# Changing an antibody against a bacterial nitroreductase domain-containing protein

The target was a bacterial nitroreductase domain-containing protein: METIEALIHRRSCRNYSDRPVEAEKLARIIEAGQYAPSGMGRQPVTFVAVTDPVTVERLSQLNAQVMGSNSDPFYGAKTVVVVLVDRSVPTHLEDGSLAMGNLLNAAYALGVDSCWIHRAHEVFDSPEGLELLASWGLPADGSLRGVGNCILGYAEDTLPEAKPRRDNVVYVK

The starting antibody Fv, numbered sequentially along each chain, was: VH: DVQLKQSGSSLVQPSQSLSVTCTVSGFSLTKYLIHWVRQSPGKGLEWLGVIWGAGLAFYNAAFISRLSITKDNSKSQVFFKMNSLQARDTAIYYCAREFYDQYGMTYMDYWGQGTSVTVSS VL: DIQVTQTPSSLSASLGGKVTITCKTSQDILGGLAWYQHKPGKGPRLLIHYSDILQPGIPSRFSGSGSGRDYSFSISNLEPEDIATYYCLQSFKISTFGGGTKLEIK

The two are predicted to dock like this:
Amino acid sequence: METIEALIHRRSCRNYSDRPVEAEKLARIIEAGQYAPSGMGRQPVTFVAVTDPVTVERLSQLNAQVMGSNSDPFYGAKTVVVVLVDRSVPTHLEDGSLAMGNLLNAAYALGVDSCWIHRAHEVFDSPEGLELLASWGLPADGSLRGVGNCILGYAEDTLPEAKPRRDNVVYVK
Amino acid sequence: DVQLKQSGSSLVQPSQSLSVTCTVSGFSLTKYLIHWVRQSPGKGLEWLGVIWGAGLAFYNAAFISRLSITKDNSKSQVFFKMNSLQARDTAIYYCAREFYDQYGMTYMDYWGQGTSVTVSS
Amino acid sequence: DIQVTQTPSSLSASLGGKVTITCKTSQDILGGLAWYQHKPGKGPRLLIHYSDILQPGIPSRFSGSGSGRDYSFSISNLEPEDIATYYCLQSFKISTFGGGTKLEIK
């Protein structure tokens, strides 16, 4: 698949089947995230690949509590890559967001469906989220900020078509 | 075909517990969430809680202190237990399967037949 | 939590007629609303999801519309089998049902 076609045709998946993401593909997706650009090459991003079903559901429930909903914000996905950033780095949000973008596009290039799930910030600033960080051997002192949850899996149904692009380009000659 | 079949008691004395078993067929409990909803006389439908694929449960805050939802995936069974019943808990209790659409919104598409519960006073 | 106000609480209409039921929510639910039919002795039946999408096998005489905080449900060409209580459900936050509308056909 040509790179430009992948970048244009990727769609977020919000309904996942039970099919697990193969460990080899997951490793390749995370590697793509690791090669995202970062300010001054500081690489301030930490990736947490979660495939344990109880832990995935715990993360989704914490997210649902922030959202104030009883719906599953992970849409049945069984794999999530949490993107965390070193809060002390001036470009940390940009760096984490580029890493998320690479995860999403690499997943599509490998035939894996994905979606960016918000509220990682709130979850990993919460007492429960800090306990999870500590249990993973990560700093739980507020130095890490959640940027996103990249859920991964395979679509249960056909994905919706893209909306038409707005006319939002200005050329300066 | 997708089916949810309910059992459990119909008559309960005040302060006792209600237990209802929902047995499912035609789908996997590891993929689909199961909701519990009741219909009280004169009050309509009220959402009580949900059990997730790996067995974690999320409850309506008004019921969290006395409600327990568990399951056995290998038996295709979900177990609903509510303690300390009072007359106001007289209702028809339903289990229902969660449905996702392609827009990521969730609903309850298949329902059990209901378990009628009367709390004598 | 989101409050859901369903009106009217009861309706009486003629065969072949049309009825409309409304649900108003206390905040924007972004189309996350469903409509259910409930008959005695049976579980509720999902008719419409995402405000206006019919479930497979539901006749096209059932319809839904709305956005934001205001949603409507209509039944055209009423048939005797449509005698039921109808509920809306918002699933944008903690699931909340409307108070229900009992439909009778005279």
């Amino acid at each position: 698949m040509e790179t430009i076609e992948a970048l244009i045709h990727r769609r977020s998946c919000r309904n996942y089947s039970d099919r697990p993401v193969e460990a080899e593909k997951l490793a390749r997706i995370i590697e793509a995230g690791q090669y995202a650009p970062s300010g001054m090459g500081r690489q301030p991003v930490t990736f947490v690949a979660v495939t344990d079903p109880v832990t995935v559901e715990r993360l989704s429930q914490l997210n649902a509590q922030v959202m104030g909903s009883n719906s599953d914000p992970f849409y049945g996905a069984k794999t999530v890559v949490v993107v965390l950033v070193d809060r002390s780095v001036p470009t940390h949000l940009e760096d984490g967001s580029l890493a998320m973008g690479n995860l999403l596009n690499a997943a599509y290039a490998l035939g894996v469906d994905s979606c960016w799930i918000h509220r990682a910030h709130e979850v990993f600033d919460s007492p429960e989220g800090l306990e999870l960080l500590a249990s993973w051997g990560l700093p739980a002192d507020g130095s890490l900020r959640g940027v996103g949850n990249c859920i991964l899996g395979y679509a249960e149904d056909t994905l919706p078509e893209a909306k038409p692009r707005r006319d939002n380009v200005v050329y300066v000659k | 075909d997708v089916q949810l079949k309910q059992s459990g008691s119909s008559l309960v004395q005040p302060s006792q517990s209600l237990s209802v078993t929902c047995t499912v067929s035609g789908f996997s409990l590891t993929k689909y969430l199961i909701h519990w909803v009741r219909q009280s006389p004169g009050k309509g439908l009220e959402w009580l809680g949900v059990i997730w694929g790996a067995g974690l449960a999320f409850y309506n805050a008004a019921f969290i202190s006395r409600l327990s939802i568990t399951k056995d995936n290998s038996k295709s069974q979900v177990f609903f237990k509510m303690n300390s019943l009072q007359a106001r808990d007289t209702a028809i209790y339903y289990c229902a399967r969660e449905f996702y659409d392609q827009y990521g919104m969730t609903y309850m598409d298949y329902w059990g037949q209901g378990t009628s519960v009367t709390v004598s006073s | 939590d989101i409050q859901v106000t369903q009106t009217p609480s009861s309706l009486s209409a003629s065969l072949g007629g049309k009825v409309t039921i409304t649900c108003k929510t206390s905040q924007d639910i972004l189309g996350g609303l469903a409509w259910y039919q409930h008959k005695p002795g049976k579980g509720p039946r999902l008719l419409i999801h995402y405000s206006d999408i019919l479930q497979p096998g539901i006749p096209s005489r059932f319809s839904g519309s709305g956005s934001g905080r205001d949603y409507s449900f209509s039944i055209s060409n009423l048939e005797p089998e449509d005698i039921a209580t109808y509920y809306c459900l918002q699933s944008f936050k903690i699931s909340t049902f409307g108070g229900g509308t009992k439909l009778e056909i005279k």

All structures and outcomes here are computed predictions, and none has been tested in the lab.

## Round 1: heavy W52L

The heavy W52L variant's predicted affinity for the target fell sharply from that of the starting design, the first reference. In CDR-H2, heavy Trp52 had rested against the target's helical Glu57, Ser60 and Gln61 and its loop residue Asp72. With leucine, the antibody could not be placed reliably on the target. Leucine was probably too small to span helix and loop as the broad indole ring had, and the change was dropped.

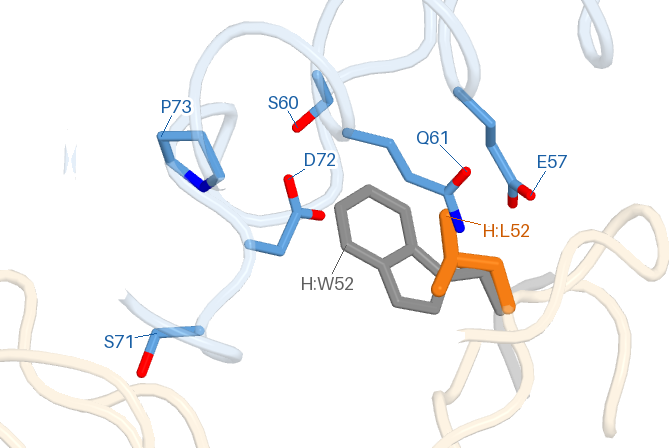
Heavy W52L laid onto the reference pose, with the old side chain gray, the new one orange, and target Glu57, Ser60, Gln61 and Asp72 among the blue residues. Throughout, dashed lines are the polar contacts of just the one model drawn; some don't hold up in repeat predictions, and the text doesn't count them.

## Round 2: light S95D

Light S95D likely made the antibody a tighter binder than the reference. In CDR-L3, light Ser95 had hydrogen-bonded to target Asn70 through both backbone and side chain. Aspartate kept those bonds and also packed against the asparagine, whose amide is a plausible partner for a carboxylate.

Elsewhere, heavy Thr30 gained a hydrogen bond to target Asp18, and heavy Lys31 traded its salt bridge with target Glu156 for a hydrogen bond to target Asn15. This variant became the reference.

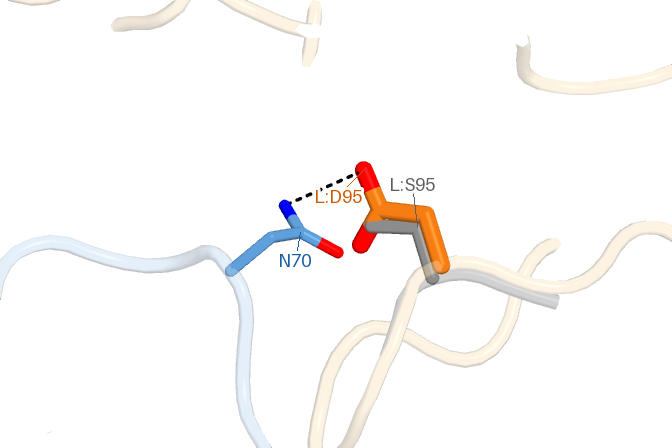
Light S95D beside target Asn70.

## Round 3: heavy K31R

With heavy K31R, recognition of the target was predicted to deteriorate. In CDR-H1, heavy Lys31 had hydrogen-bonded to target Asn15 and the backbone of target Tyr16 while leaning on target Glu156. Arginine added a salt bridge to that glutamate and contact with target Asp18, but lost the bond to Asn15. The new charge pair may not have repaid that loss, and the reference kept its lysine.

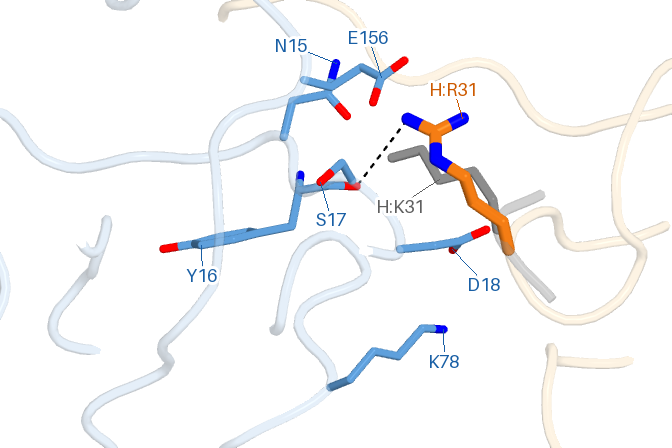
Heavy K31R with target Asn15, Tyr16, Asp18, Lys78 and Glu156.

## Round 4: heavy K31R and V50S

Here heavy K31R and V50S together raised predicted binding. This time heavy Arg31 preserved the hydrogen bonds to target Asn15 and Tyr16, and lay against target Asp18 in place of Glu156. In CDR-H2, heavy Val50 had only grazed target Asn70, and serine made no lasting contact. Nearby, the backbones of heavy Gly55 and Leu56 gained hydrogen bonds to target Glu57 and Gln61 respectively, and the leucine's packing shifted from target Gln61 to Val54.

Since K31R alone had fared worse, V50S made the difference, perhaps by letting CDR-H2 settle against the helix. Whether it would help without the arginine was not tested. Both changes entered the reference.

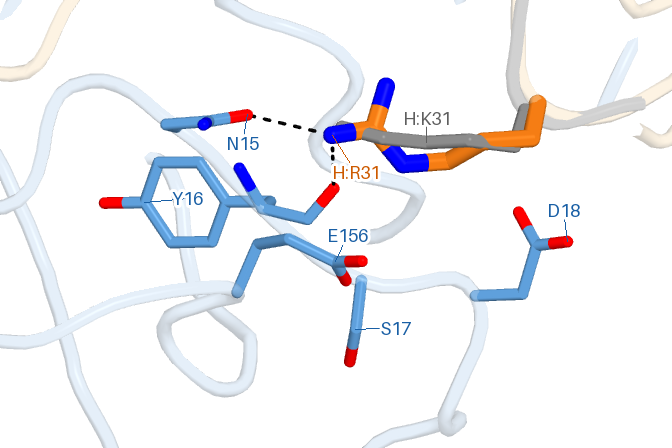
Heavy K31R with target Asn15, Tyr16, Ser17, Asp18 and Glu156.

## Round 5: heavy Y100R

Heavy Y100R was a probable improvement in modelled binding. In CDR-H3, heavy Tyr100 had packed against target Asn15, Asp72 and Tyr75. Arginine left the aspartate but still lay along the other two, adding hydrogen bonds to target Asn15 and the backbone of target Tyr75. Its long stem and polar tip seemed to suit these loops, even though heavy Thr30 lost a backbone bond to target Lys78. The change was carried forward.

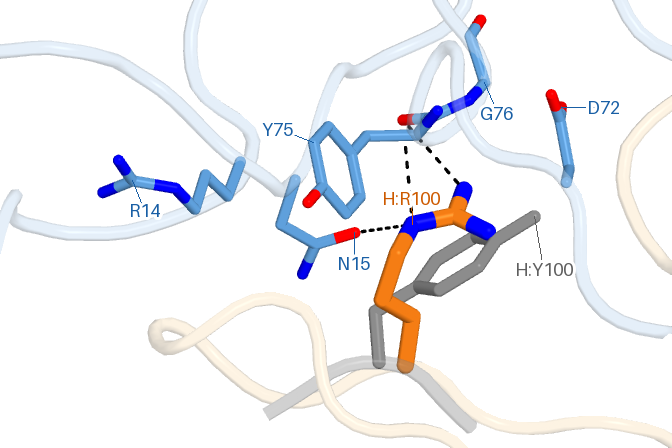
Heavy Y100R among target Arg14, Asn15, Asp72, Tyr75 and Gly76.

## Round 6: heavy Y103D

The heavy Y103D variant's computed affinity was maintained. Heavy Tyr103 in CDR-H3 had rested on target Pro160, whereas aspartate only brushed that proline and target Arg14. Meanwhile heavy Trp52 picked up contact with target Pro73, and heavy Gln102 with target Asp157. Either the tyrosine contributed little or these gains offset its loss. The reference stood.

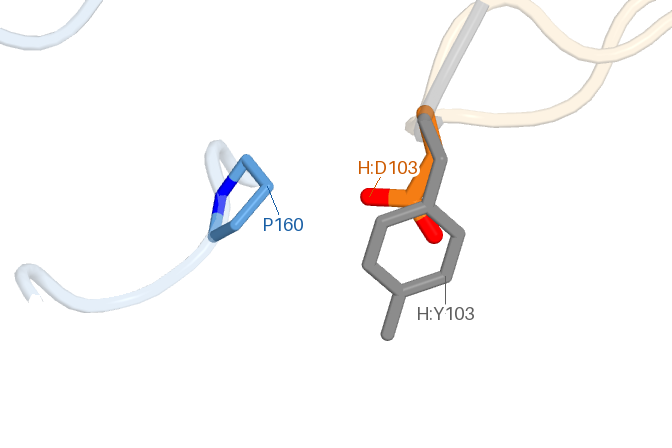
Heavy Y103D beside target Pro160.

## Round 7: heavy Q102R

Heavy Q102R was predicted to make the antibody neither tighter nor looser. In CDR-H3, heavy Gln102 had touched target Pro160, and arginine instead hydrogen-bonded to the backbone of target Thr158. Across the interface, light Asp95 lost its packing and backbone bond with target Asn70. The trade appeared about even, and the change was not kept.

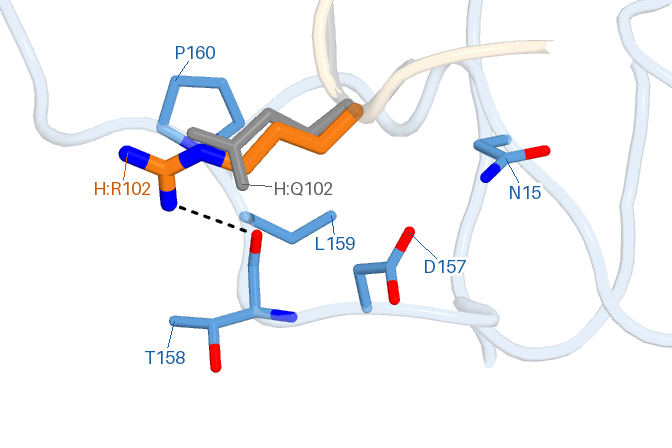
Heavy Q102R with target Asn15 and Asp157 through Pro160.

## Round 8: heavy G55Q

Once heavy G55Q was made, modelled recognition of the target deteriorated. The backbone of heavy Gly55 had hydrogen-bonded to target Glu57. Glutamine scarcely reached that residue, and neighboring heavy Leu56 lost its own backbone bond to it. Glycine can adopt backbone angles that strain other residues, which may be what this part of CDR-H2 needed. Glycine stayed.

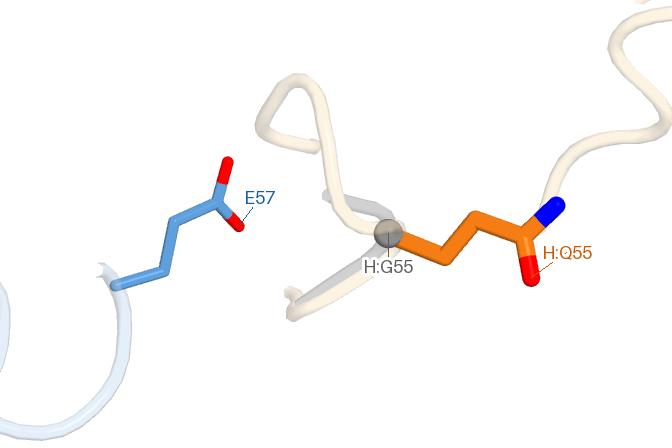
Heavy G55Q beside target Glu57.

## Round 9: heavy Q102R and light Q55R

Here heavy Q102R with light Q55R kept predicted binding steady. Heavy Arg102 exchanged contact with target Pro160 for packing against target Asp157 and hydrogen bonds to the backbone and side chain of target Thr158. Light position 55, in CDR-L2, had no consistent contact with the target before or after. Heavy Gly55 and Leu56 lost their backbone bonds to target Glu57, possibly cancelling any gain. Neither change was adopted.

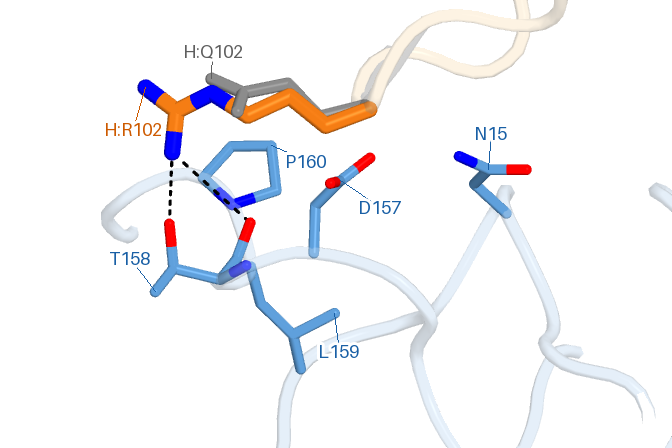
Heavy Q102R near target Asn15, Asp157, Thr158, Leu159 and Pro160.

## Round 10: heavy A54D and L56E

Heavy A54D with L56E was a probable impairment, and the predicted loss was large. Heavy Ala54 had nestled against target Pro53, Val54 and Glu57, and heavy Leu56 against target Val54, Glu57 and Arg58. Both had also bonded to the helix through their backbones.

The variant had no dependable bound arrangement. Carboxylates would plausibly be unwelcome against a nonpolar patch beside a glutamate, although the two changes' effects could not be separated. Both were discarded.

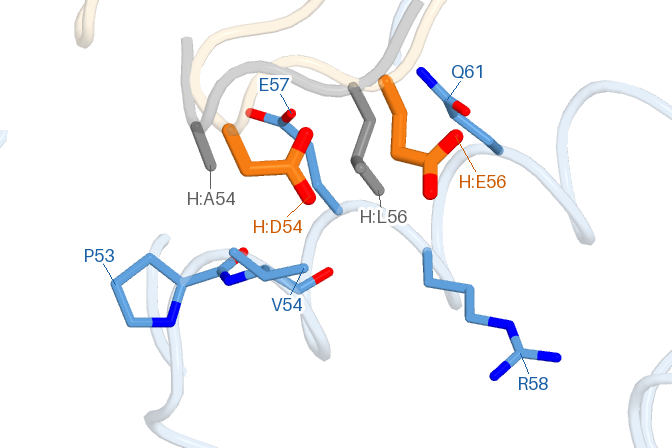
Heavy A54D and L56E laid onto the reference pose, with target Pro53, Val54, Glu57, Arg58 and Gln61.

## Round 11: heavy F58M and G104N

With heavy F58M and G104N, the variant's expected affinity decreased. Heavy Phe58 in CDR-H2 had covered target Gln61, Ala64, Gln65 and Asn70, of which methionine reached only Ala64 and Asn70. In CDR-H3, heavy Asn104 pressed against target Arg14 and Tyr75, which glycine had merely skimmed.

Heavy Arg100, however, lost its backbone bond and packing with target Asn15, and heavy Tyr103 came off target Pro160. Thinner packing, a crowded CDR-H3 or both could have been responsible. The reference was unchanged.

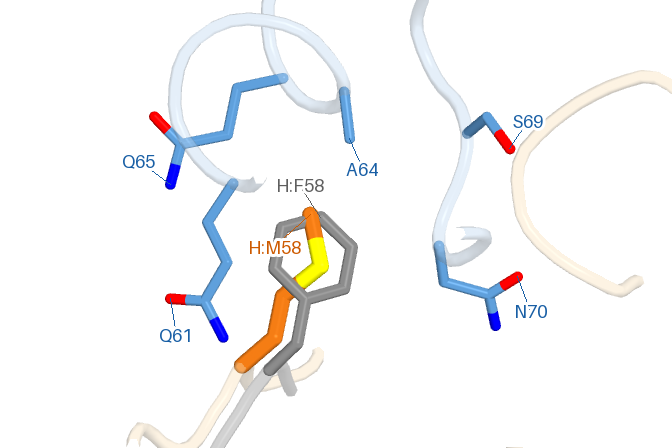
Heavy F58M with target Gln61, Ala64, Gln65, Ser69 and Asn70.

## Round 12: heavy T106S

Heavy T106S likely left the antibody neither tighter nor looser in the prediction. Heavy Thr106 in CDR-H3 had packed against and hydrogen-bonded to target Ser71. Serine, a methyl group smaller, made only glancing contact, and heavy Gly55 lost its backbone bond to target Glu57. Those interactions seemed dispensable here, but with nothing gained, threonine stayed.

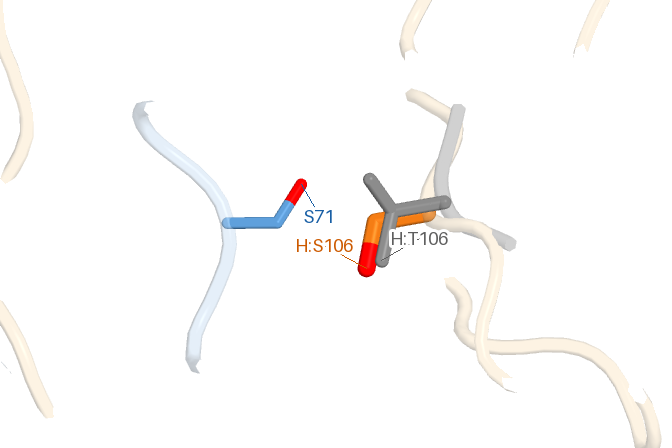
Heavy T106S beside target Ser71.

## Round 13: heavy F58W

With heavy F58W in place, recognition was expected to worsen. Tryptophan retained the phenylalanine's contacts with target Gln61, Ala64, Gln65 and Asn70, and added a hydrogen bond to the backbone of target Ser69. Yet heavy Gly55 and Leu56 both lost their backbone bonds to target Glu57. The larger ring may have nudged CDR-H2 out of position, and the change was set aside.

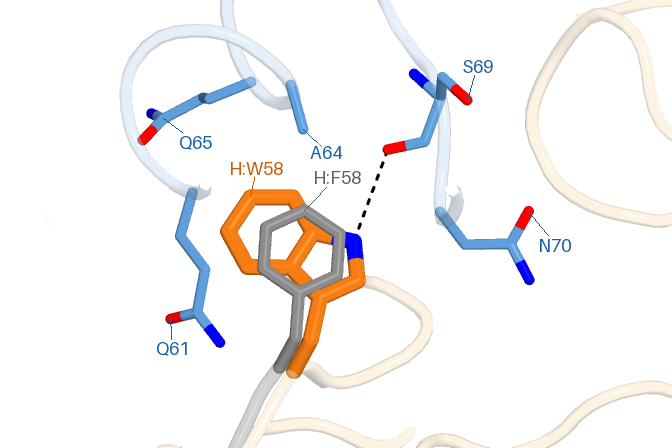
Heavy F58W among target Gln61, Ala64, Gln65, Ser69 and Asn70.

## Round 14: heavy W52K

Here heavy W52K greatly lowered computed binding. Heavy Trp52 had spread across target Glu57, Ser60, Gln61, Ser71 and Asp72, while lysine only packed against the glutamate and hydrogen-bonded to Ser60. Heavy Gly55 lost its bond to target Glu57, and heavy Leu56 lost its contact with target Val54 and its bond to target Gln61.

New contacts from heavy Ala57 to target Gln61 and from heavy Phe58 to target Ser69 did not compensate. As with leucine, the missing broad ring was the likeliest cause, and tryptophan remained.

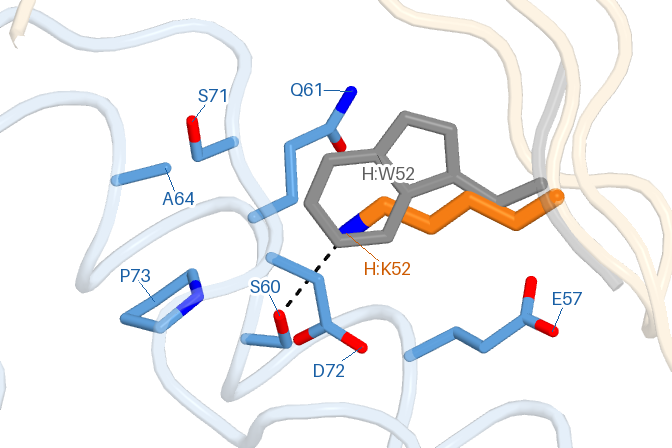
Heavy W52K with target Glu57, Ser60, Gln61, Ser71 and Asp72.

## Round 15: heavy Q102L and T106Q

Heavy Q102L with T106Q was a probable wash for predicted binding. Heavy Leu102 sat on target Pro160 as glutamine had. Heavy Gln106 still touched target Ser71, but hydrogen-bonded to the backbone of target Asp72 instead. Heavy Glu98 took up a bond to target Ser71, and heavy Trp52 reached target Pro73. The added contacts brought no evident benefit, and neither change was kept.

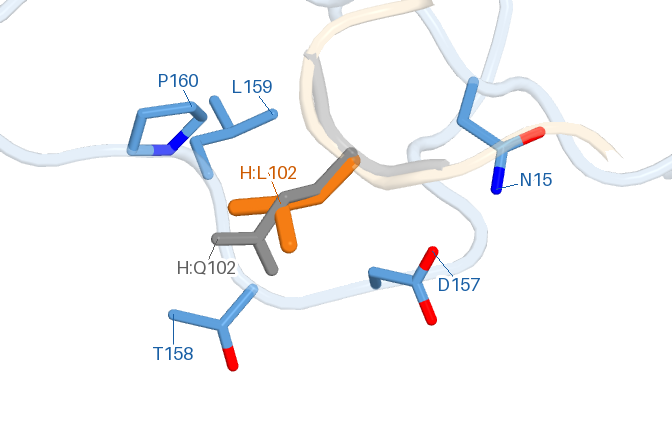
Heavy Q102L with target Asn15 and Asp157 through Pro160.

## Round 16: heavy F58I

The heavy F58I variant's predicted affinity was maintained. Isoleucine held on to target Gln61 and Asn70 but gave up the phenylalanine's contacts with target Ala64 and Gln65. An aromatic ring therefore seemed optional at this position. The reference kept phenylalanine.

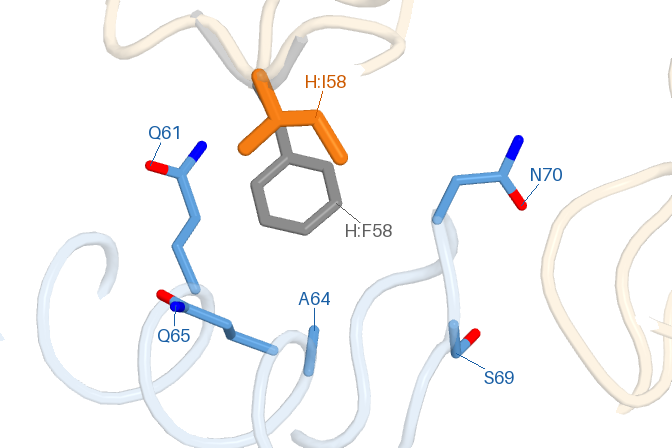
Heavy F58I with target Gln61, Ala64, Gln65, Ser69 and Asn70.

## The final design

The best design was the reference from round 5, carrying light S95D and heavy K31R, V50S and Y100R. It was predicted to bind far better than the start, with a confidently modelled interface.

Its sequence was: VH: DVQLKQSGSSLVQPSQSLSVTCTVSGFSLTRYLIHWVRQSPGKGLEWLGSIWGAGLAFYNAAFISRLSITKDNSKSQVFFKMNSLQARDTAIYYCAREFRDQYGMTYMDYWGQGTSVTVSS VL: DIQVTQTPSSLSASLGGKVTITCKTSQDILGGLAWYQHKPGKGPRLLIHYSDILQPGIPSRFSGSGSGRDYSFSISNLEPEDIATYYCLQSFKIDTFGGGTKLEIK

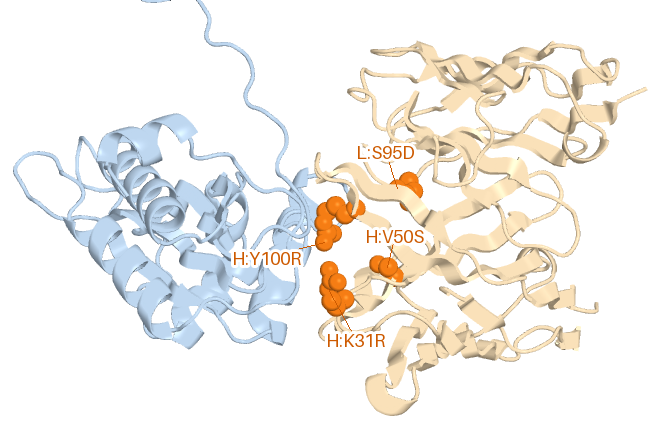
The whole final complex, with the target pale blue, the antibody pale orange and the side chains that differ from the start as orange spheres.

## What this target wants from a binder

The predictions favored a CDR-H2 fitted closely to the target's helix around Glu57. That meant tryptophan at heavy 52, glycine at heavy 55, and nonpolar alanine and leucine at heavy 54 and 56. Heavy 58 accepted phenylalanine or isoleucine.

Against the target's loops, they favored side chains that could both pack and hydrogen-bond: aspartate at light 95 for target Asn70, and arginine at heavy 100 for target Asn15 and Tyr75. Arginine at heavy 31, which formed salt bridges with target Asp18 and Glu156 in the final model, was favored only alongside the small serine at heavy 50. Heavy Trp47 and light Lys93 and Ile94 also held the target's Met67 to Asn70 stretch, but were never varied.

The predictions argued against replacing heavy Trp52 or Gly55, making heavy 54 and 56 acidic together, enlarging heavy 58 to tryptophan, or pairing heavy F58M with G104N. Heavy 102, 103 and 106 tolerated the changes tried without rewarding them, and a new hydrogen bond or salt bridge did not by itself ensure better predicted binding.